Client: The surface this minibinder covers is helical, with hydrophobic patches set among glutamines and acidic side chains. It belongs to the master regulator for biofilm formation.

Target: MAEQGLKNDQVKGHDGEHHHHDGCNHGEGPSIPSFHTRDLIVKDDILQKTRELADVIYHSAEVQQYRRAEAQINGNKRIQDLIAQIKKKQKEVVAFETTFKNADMVKKIEAEMETLQDELDGIPIVSQFQQSQSDINYLLQMVVTVIRDTVSEKINMEDAQLPDPEECID

Starting binder: SSPAEIEAQMRAILRTYDQEAEALAILKIIFADQLRKEGVGEDEVPGRVDKAFFLFDFFFYFKMQRQLRAVAAQ

Computed backbone of the complex, before any changes:
């Protein structure tokens, strides 16, 4: 899982004031040879539009539907009990597989866990929650894809307007 | 199903979940941004994100593991 996202220290909150543009000393120091002011302006413009996009996504019907479904699951004792039991079985499988190396117990516990998982999947609000996850995943993948494809298309169009280096190298 | 077909199905499932993991990371970044706008201190943000996404992470892993086991049982 990438953690580069948590370095969004340019956010208006407290992070951008104390942290990212110059606080992270991981070899990408802030020293810039020229056009320093120009770089800052371009960076601020991109960040502003990114924050606007994030706000739209956060308030989208997909994200709000997910939050409503999450609240219903958090308030349902049966579902919470099933989740707790599944987590316990998951820890037991790891222990018997790695520490005790007992394949027969692993198979037994996995069968018990699958029964709990079937029960959990059969609860309508759980299915609705999983659908909302899929809807959010689709939304975010679509956003990333549009950005990537748009940028790539513009770069390819600019390269096509330049003389082909392979033709010159012959 | 042949072993080669089972392996190909598993790779396709994992590829799909790699894409979904990217989307989840974006959503966590968005939520962290919202916490900062509400005045949550930087030291608290990671813990708040982990807590807020506990169910999301659970069902993400849950769905992936079930799909992989279903393919392996062929």
């Amino acid at each position: 899982m990438a953690e580069q996202g948590l370095k969004n220290d340019q956010v208006k909150g407290h992070d951008g004031e104390h942290h990212h543009h110059d606080g992270c000393n991981h070899g990408e120091g802030p020293s810039i040879p020229s056009f320093h002011t120009r770089d800052l302006i371009v960076k601020d413009d991109i960040l502003q539009k990114t924050r606007e996009l994030a706000d739209v996504i956060y308030h989208s019907a997909e994200v709000q539907q997910y939050r409503r479904a999450e609240a219903q699951i958090n308030g349902n004792k049966r579902i919470q009990d099933l989740i707790a039991q599944i987590k316990k079985k998951q820890k037991e499988v790891v222990a018997f597989e790695t520490t005790f190396k007992n394949a027969d117990m692993v198979k037994k516990i996995e069968a018990e866990m699958e029964t709990l998982q079937d029960e959990l999947d059969g609860i309508p609000i759980v299915s609705q929650f999983q659908q909302s996850q899929s809807d959010i995943n689709y939304l975010l993948q679509m956003v990333v894809t549009v950005i990537r494809d748009t940028v790539s298309e513009k770069i390819n169009m600019e390269d096509a307007q330049l003389p082909d280096p392979e033709e010159c190298i012959d | 199903s042949s072993p080669a077909e089972i392996e190909a199905q598993m790779r396709a499932i994992l590829r799909t979940y790699d894409q979904e993991a990217e989307a989840l990371a974006i959503l966590k970044i968005i939520f962290a941004d919202q916490l900062r706008k509400e005045g949550v201190g930087e030291d608290e943000v990671p813990g708040r994100v982990d807590k807020a996404f506990f169910l999301f992470d659970f069902f993400f892993y849950f769905k992936m593991q079930r799909q992989l086991r279903a393919v392996a049982a062929q």

How do they fit together?

Consultant: The binder's first helix lies against target Y58, I136 and L140, while its second brings aromatic side chains to target I83, L120 and F129. Every structure and binding effect here is computed, with none measured. Each step is compared with the parent, the best design so far.

Client: What happens with I29→T and R69→K in the binder?

Consultant: I29, in the first helix, has no lasting target contact, and R69, in the second, hydrogen-bonds to target Q117. Predicted affinity is about the same, so the starting design remains the parent. T29 also stays clear of the target, and K69 only grazes target E114, suggesting that the hydrogen bond is dispensable.

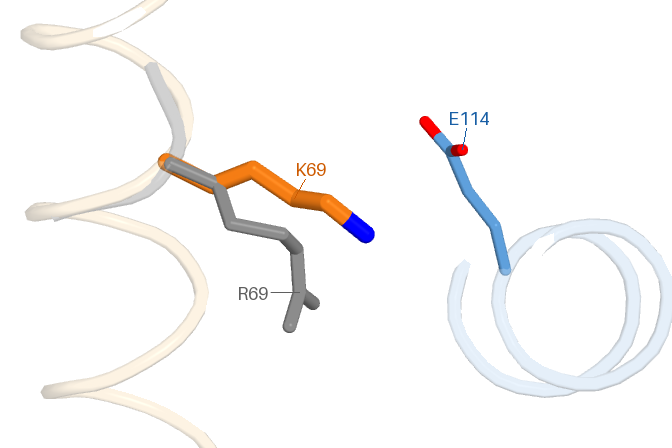
R69→K near target E114, with the old binder laid onto the new pose, the old side chain gray, the new one orange and target residues blue. Each close-up shows one of several predicted models, with close polar atoms joined by dashes; the text follows the consensus of the predictions, so the two can differ.

Client: And D33→L with F62→V?

Consultant: D33, in the first helix, has no steady partner, while F62, in the second, rests against target I86 and Q117. Predicted affinity increases, and this becomes the parent. L33 brushes target A54, V62 keeps Q117, and binder F31 now meets target Y58. Removing a charge near a hydrophobic patch may help, as may trimming the ring, but their effects cannot be separated.

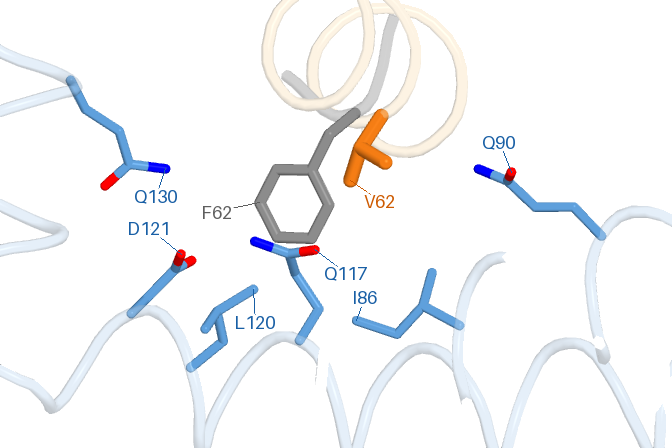
F62→V among target I86, Q90, Q117, L120, D121 and Q130.

Client: What about A23→N alone?

Consultant: A23 sits in the first helix against target L140. The mutation is predicted to be advantageous and is carried forward. Asparagine keeps that contact and hydrogen-bonds to target N137, while binder F31 gains target V63, Y66 and R67. The pairing of amides plausibly seats the whole helix better.

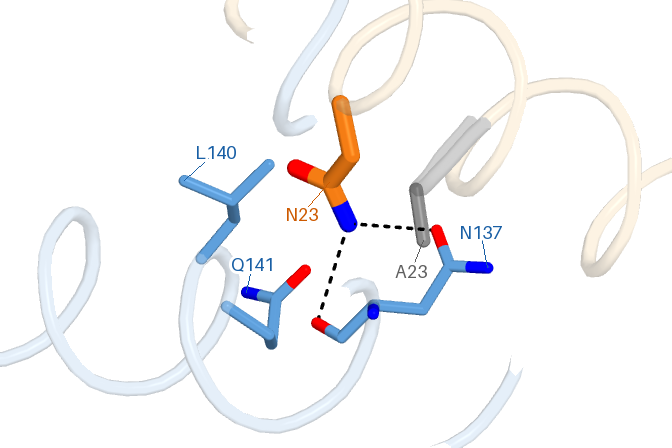
A23→N beside target N137, L140 and Q141.

Client: How do L55→M and F56→I fare in the second helix?

Consultant: L55 nestles against target E70, I73 and F129. F56 lies on target Y66 and Q133, with a backbone hydrogen bond to Q133. Predicted affinity decreases sharply, and the parent stays. The binder shifts: M55 adds target I83 and binder F60 reaches target L6, but I56, though keeping its neighbors, loses the hydrogen bond. A beta-branched side chain may replace the flat ring poorly, although flexible methionine could also be responsible.

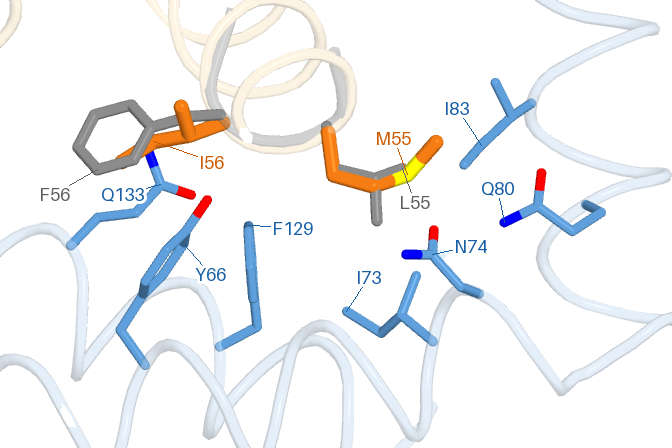
L55→M and F56→I with target Y66, I73, I83, F129 and Q133.

Client: What of N23→Q with L27→I?

Consultant: N23 bonds to target N137 and touches L140, and binder L27, a turn along, contacts target I136. This step is predicted to weaken binding and is dropped. Both hydrophobic contacts survive, but the hydrogen bond goes, the pose moves, and binder F31 leaves target V63 and Y66. Glutamine may be too long for that bond, or isoleucine's branching may displace the helix.

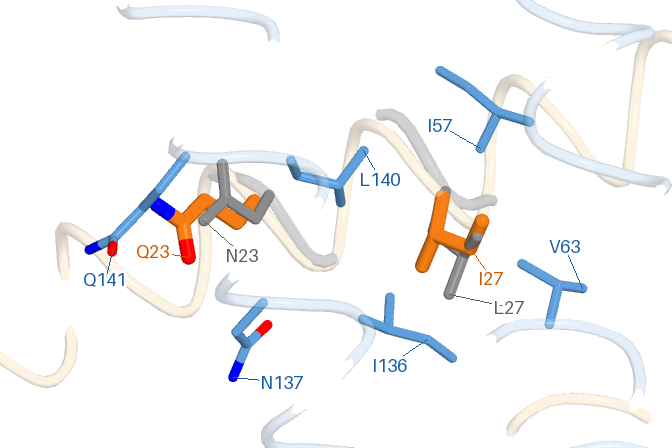
N23→Q and L27→I with target I57, V63, I136, N137, L140 and Q141.

Client: And R15→W with F58→V?

Consultant: R15, in the first helix, has no regular contact, whereas F58, in the second, covers target I83, I86 and K87. The pair is predicted to be damaging, so the parent stands. Neither new residue holds the target, and binder R69 loses its bond to target Q117. Valine is probably too short for the patch the ring covers.

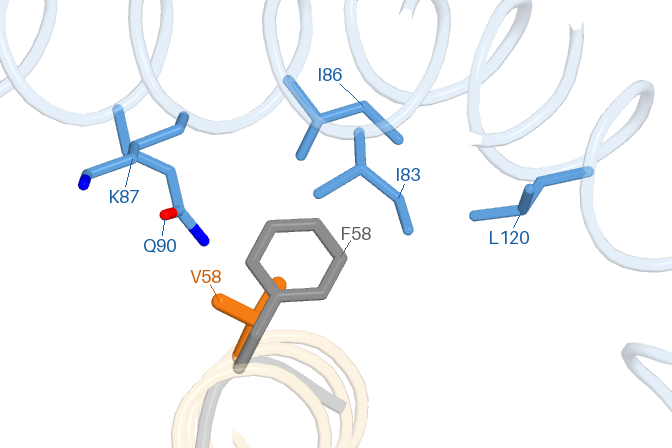
F58→V facing target I83, I86, K87, Q90 and L120.

Client: What follows from N23→D and F54→L?

Consultant: N23 engages target N137 and L140, and F54, in the second helix, leans on target K87. Both are predicted to be tolerated together, without displacing the parent. In a shifted pose, D23 keeps L140 and hydrogen-bonds to target Q141, while L54 has no steady contact. A short polar residue at 23 seems able to find either amide partner.

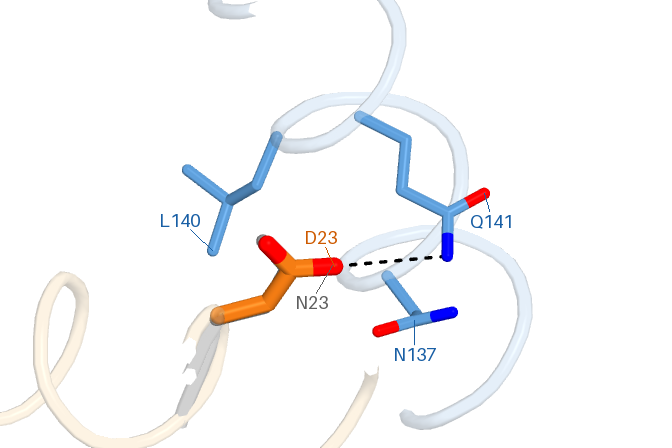
N23→D beside target N137, L140 and Q141.

Client: How about F53→L with F60→S?

Consultant: These second-helix rings only skim the target, F53 at Y66 and F60 at Q133. The step is predicted to strengthen binding and gives the new parent. The binder resettles, with L53 against Y66 and S60 hydrogen-bonded to Q133. Binder L27 gains target L140, F54 gains target I83, and F56 adds a backbone bond to Y66. Smaller side chains may allow a closer fit, though neither mutation is isolated.

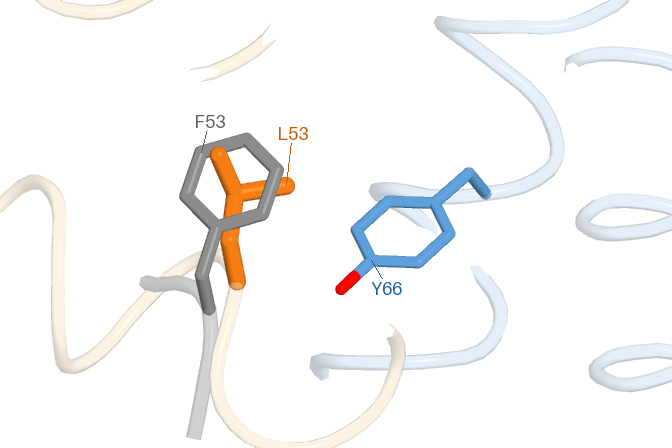
F53→L next to target Y66.

Client: What does the charge reversal K37→E do?

Consultant: K37, in the first helix, forms a salt bridge with target D55. Predicted affinity hardly moves, and lysine stays. The pose shifts and E37 finds no steady partner, so the bridge apparently adds little, as is common where water competes for the charges.

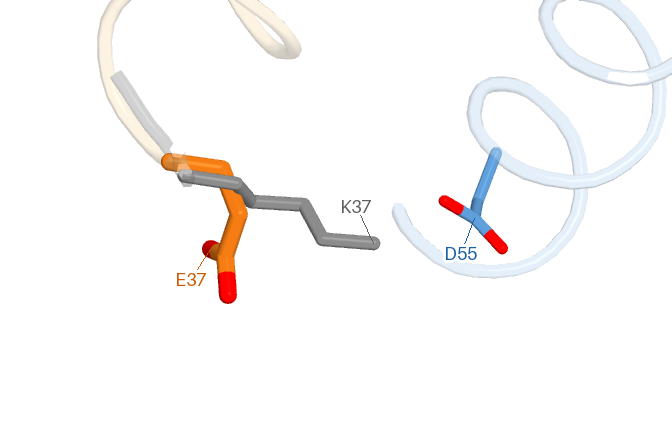
K37→E near target D55.

Client: And E20→Q with A52→V?

Consultant: E20, in the first helix, lies against target N137, and A52, in the second, makes a backbone hydrogen bond to target Y66. The predicted effect on binding is neutral, leaving the parent in place. Q20 only brushes N137. V52 retains the bond, presumably because a backbone interaction needs no particular side chain.

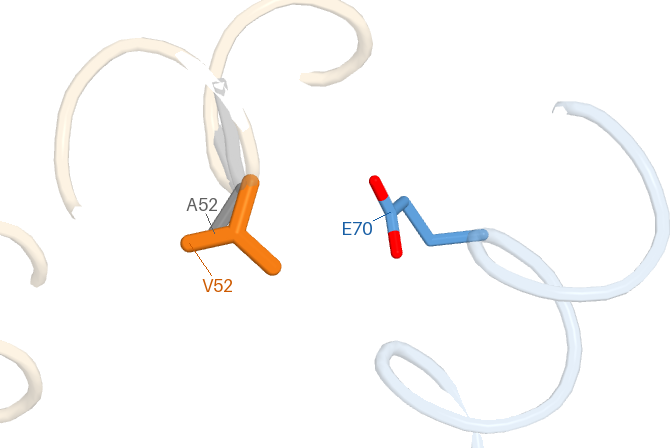
A52→V near target E70.

Client: What about Y61→S with R66→Y?

Consultant: In the second helix, Y61 rests on target Q90, while R66 lies along target E114 and Q117 and forms salt bridges with E114, D118 and D121. The combination is predicted to be severely damaging and is discarded. The variant cannot be placed reliably, so its contacts are unknown. Losing the positive charge beside an acidic cluster is a likely cause, but losing the ring at 61 may matter too.

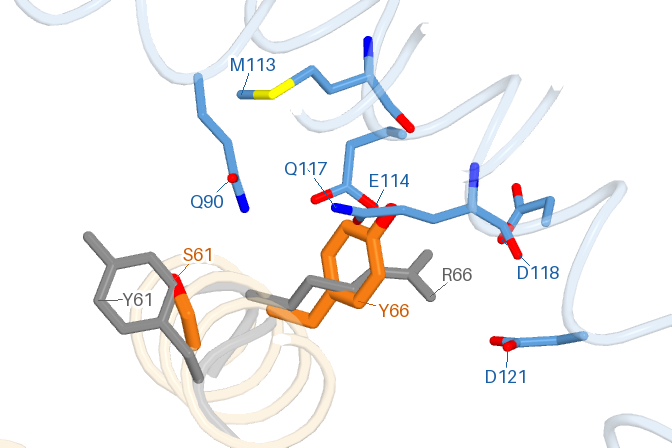
R66→Y and Y61→S, with the variant laid onto the parent's pose, near target Q90, M113, E114, Q117, D118 and D121.

Client: How do K37→R and E42→N compare?

Consultant: K37 pairs with target D55, and E42, in the second helix, has no persistent contact. Predicted affinity stays level, and neither is kept. The pose shifts, with R37 lying against D55 and preserving the bridge, and N42 still unengaged. Position 37 appears permissive, given that glutamate does about as well.

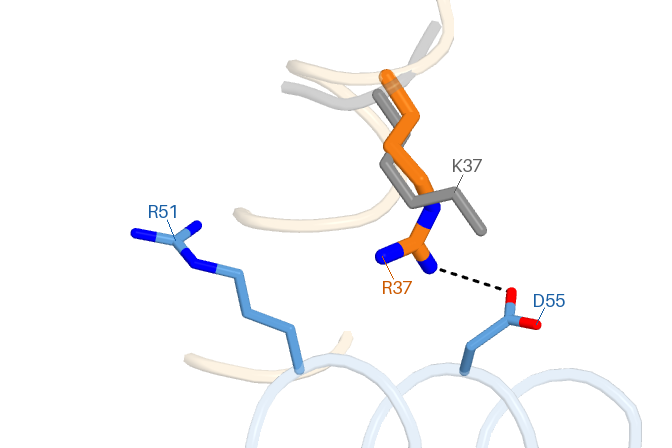
K37→R with target R51 and D55.

Client: And E20→A by itself?

Consultant: E20 contacts target N137. Shortening it is predicted to be tolerated, and the parent is retained. Alanine scarcely reaches N137 in the altered pose, which suggests, as glutamine does, that this contact contributes little.

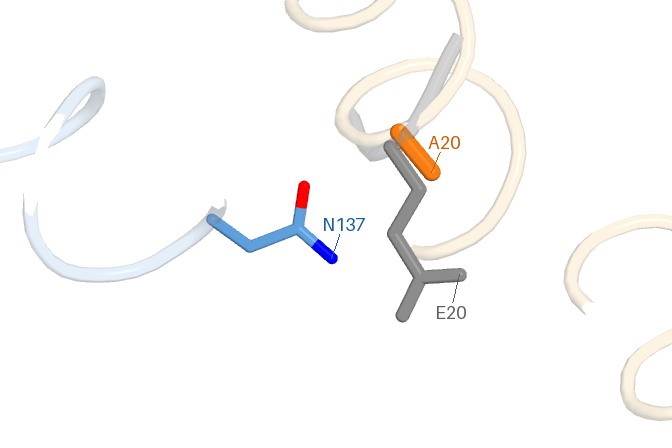
E20→A beside target N137.

Client: What comes of Q34→R with D43→T?

Consultant: Q34, in the first helix, sits on target Y58, while D43, in the second, has no stable partner. Predicted binding is essentially unchanged, and the parent stays. The binder shifts, and R34 keeps Y58, reaches target H59 and forms a salt bridge with target D55; T43 remains free. The added contacts don't explain the flat result.

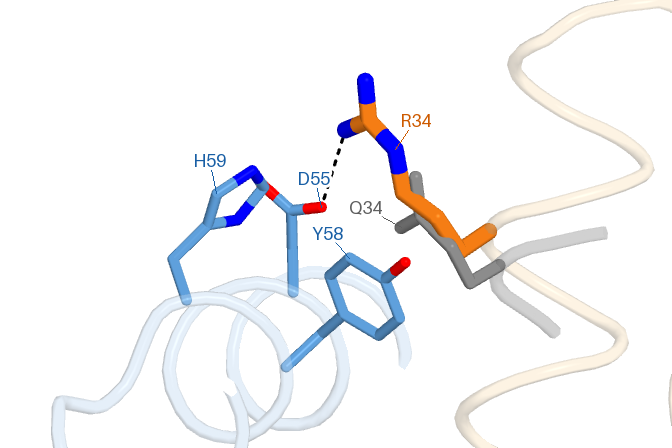
Q34→R with target D55, Y58 and H59.

Client: And K51→H?

Consultant: K51, in the second helix, grazes target E70. There is no appreciable change in predicted affinity, so lysine remains. Histidine makes only glancing contact with target E70 and N74, probably too little to matter.

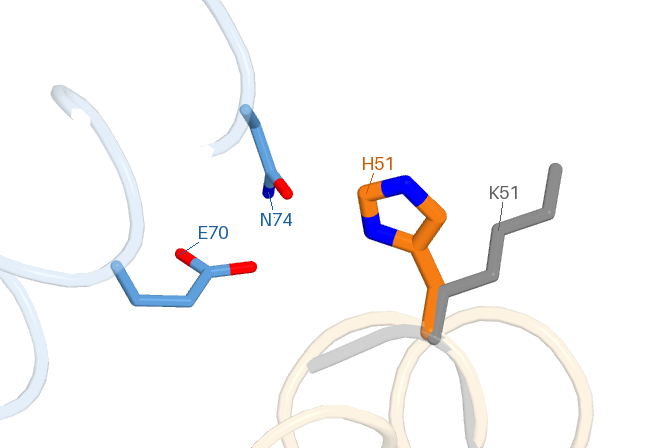
K51→H near target E70 and N74.

Client: Which design ranks highest overall?

Consultant: The one carrying A23→N, D33→L, F53→L, F60→S and F62→V. Its predicted binding is far better than the start's, and its interface is modelled with confidence.

Its sequence: SSPAEIEAQMRAILRTYDQEAENLAILKIIFALQLRKEGVGEDEVPGRVDKALFLFDFFSYVKMQRQLRAVAAQ

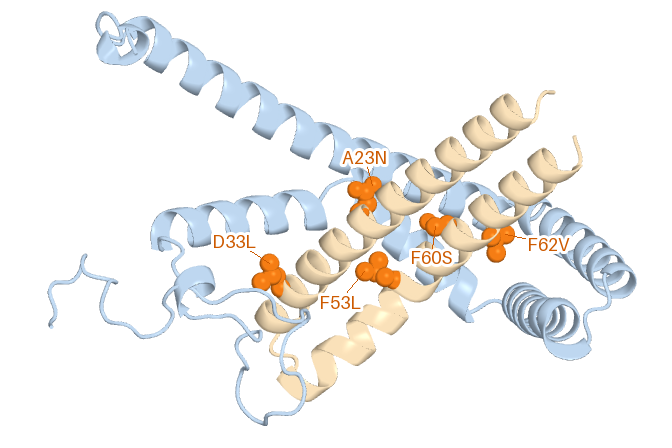
The whole final complex, with the target pale blue, the binder pale orange and side chains that differ from the start as orange spheres.

Client: So what does this target want from a binder?

Consultant: The predictions favor a hydrophobic center on the second helix: L55 against target I73 and F129, F56 over target Y66, and a large ring at 58 for target I83 and I86. They also favor keeping Y61 on target Q90 together with R66 at the acidic cluster. Around these, smaller residues suit: leucine at 53, valine at 62, and serine at 60 for target Q133. Since these mutations come in pairs, individual roles are inferred.

On the first helix, the preference is for a short hydrogen-bonding residue at 23, with L27 and F31 on hydrophobic surface. Binder I30 and F59 also pack against the target but are never varied. Positions 20, 34, 37 and 51 look forgiving, and salt bridges to target D55 bring no evident predicted gain. The mutations to avoid are those that swap the rings at 56 or 58 for small branched side chains, combine a longer residue at 23 with isoleucine at 27, or remove Y61 and R66 together.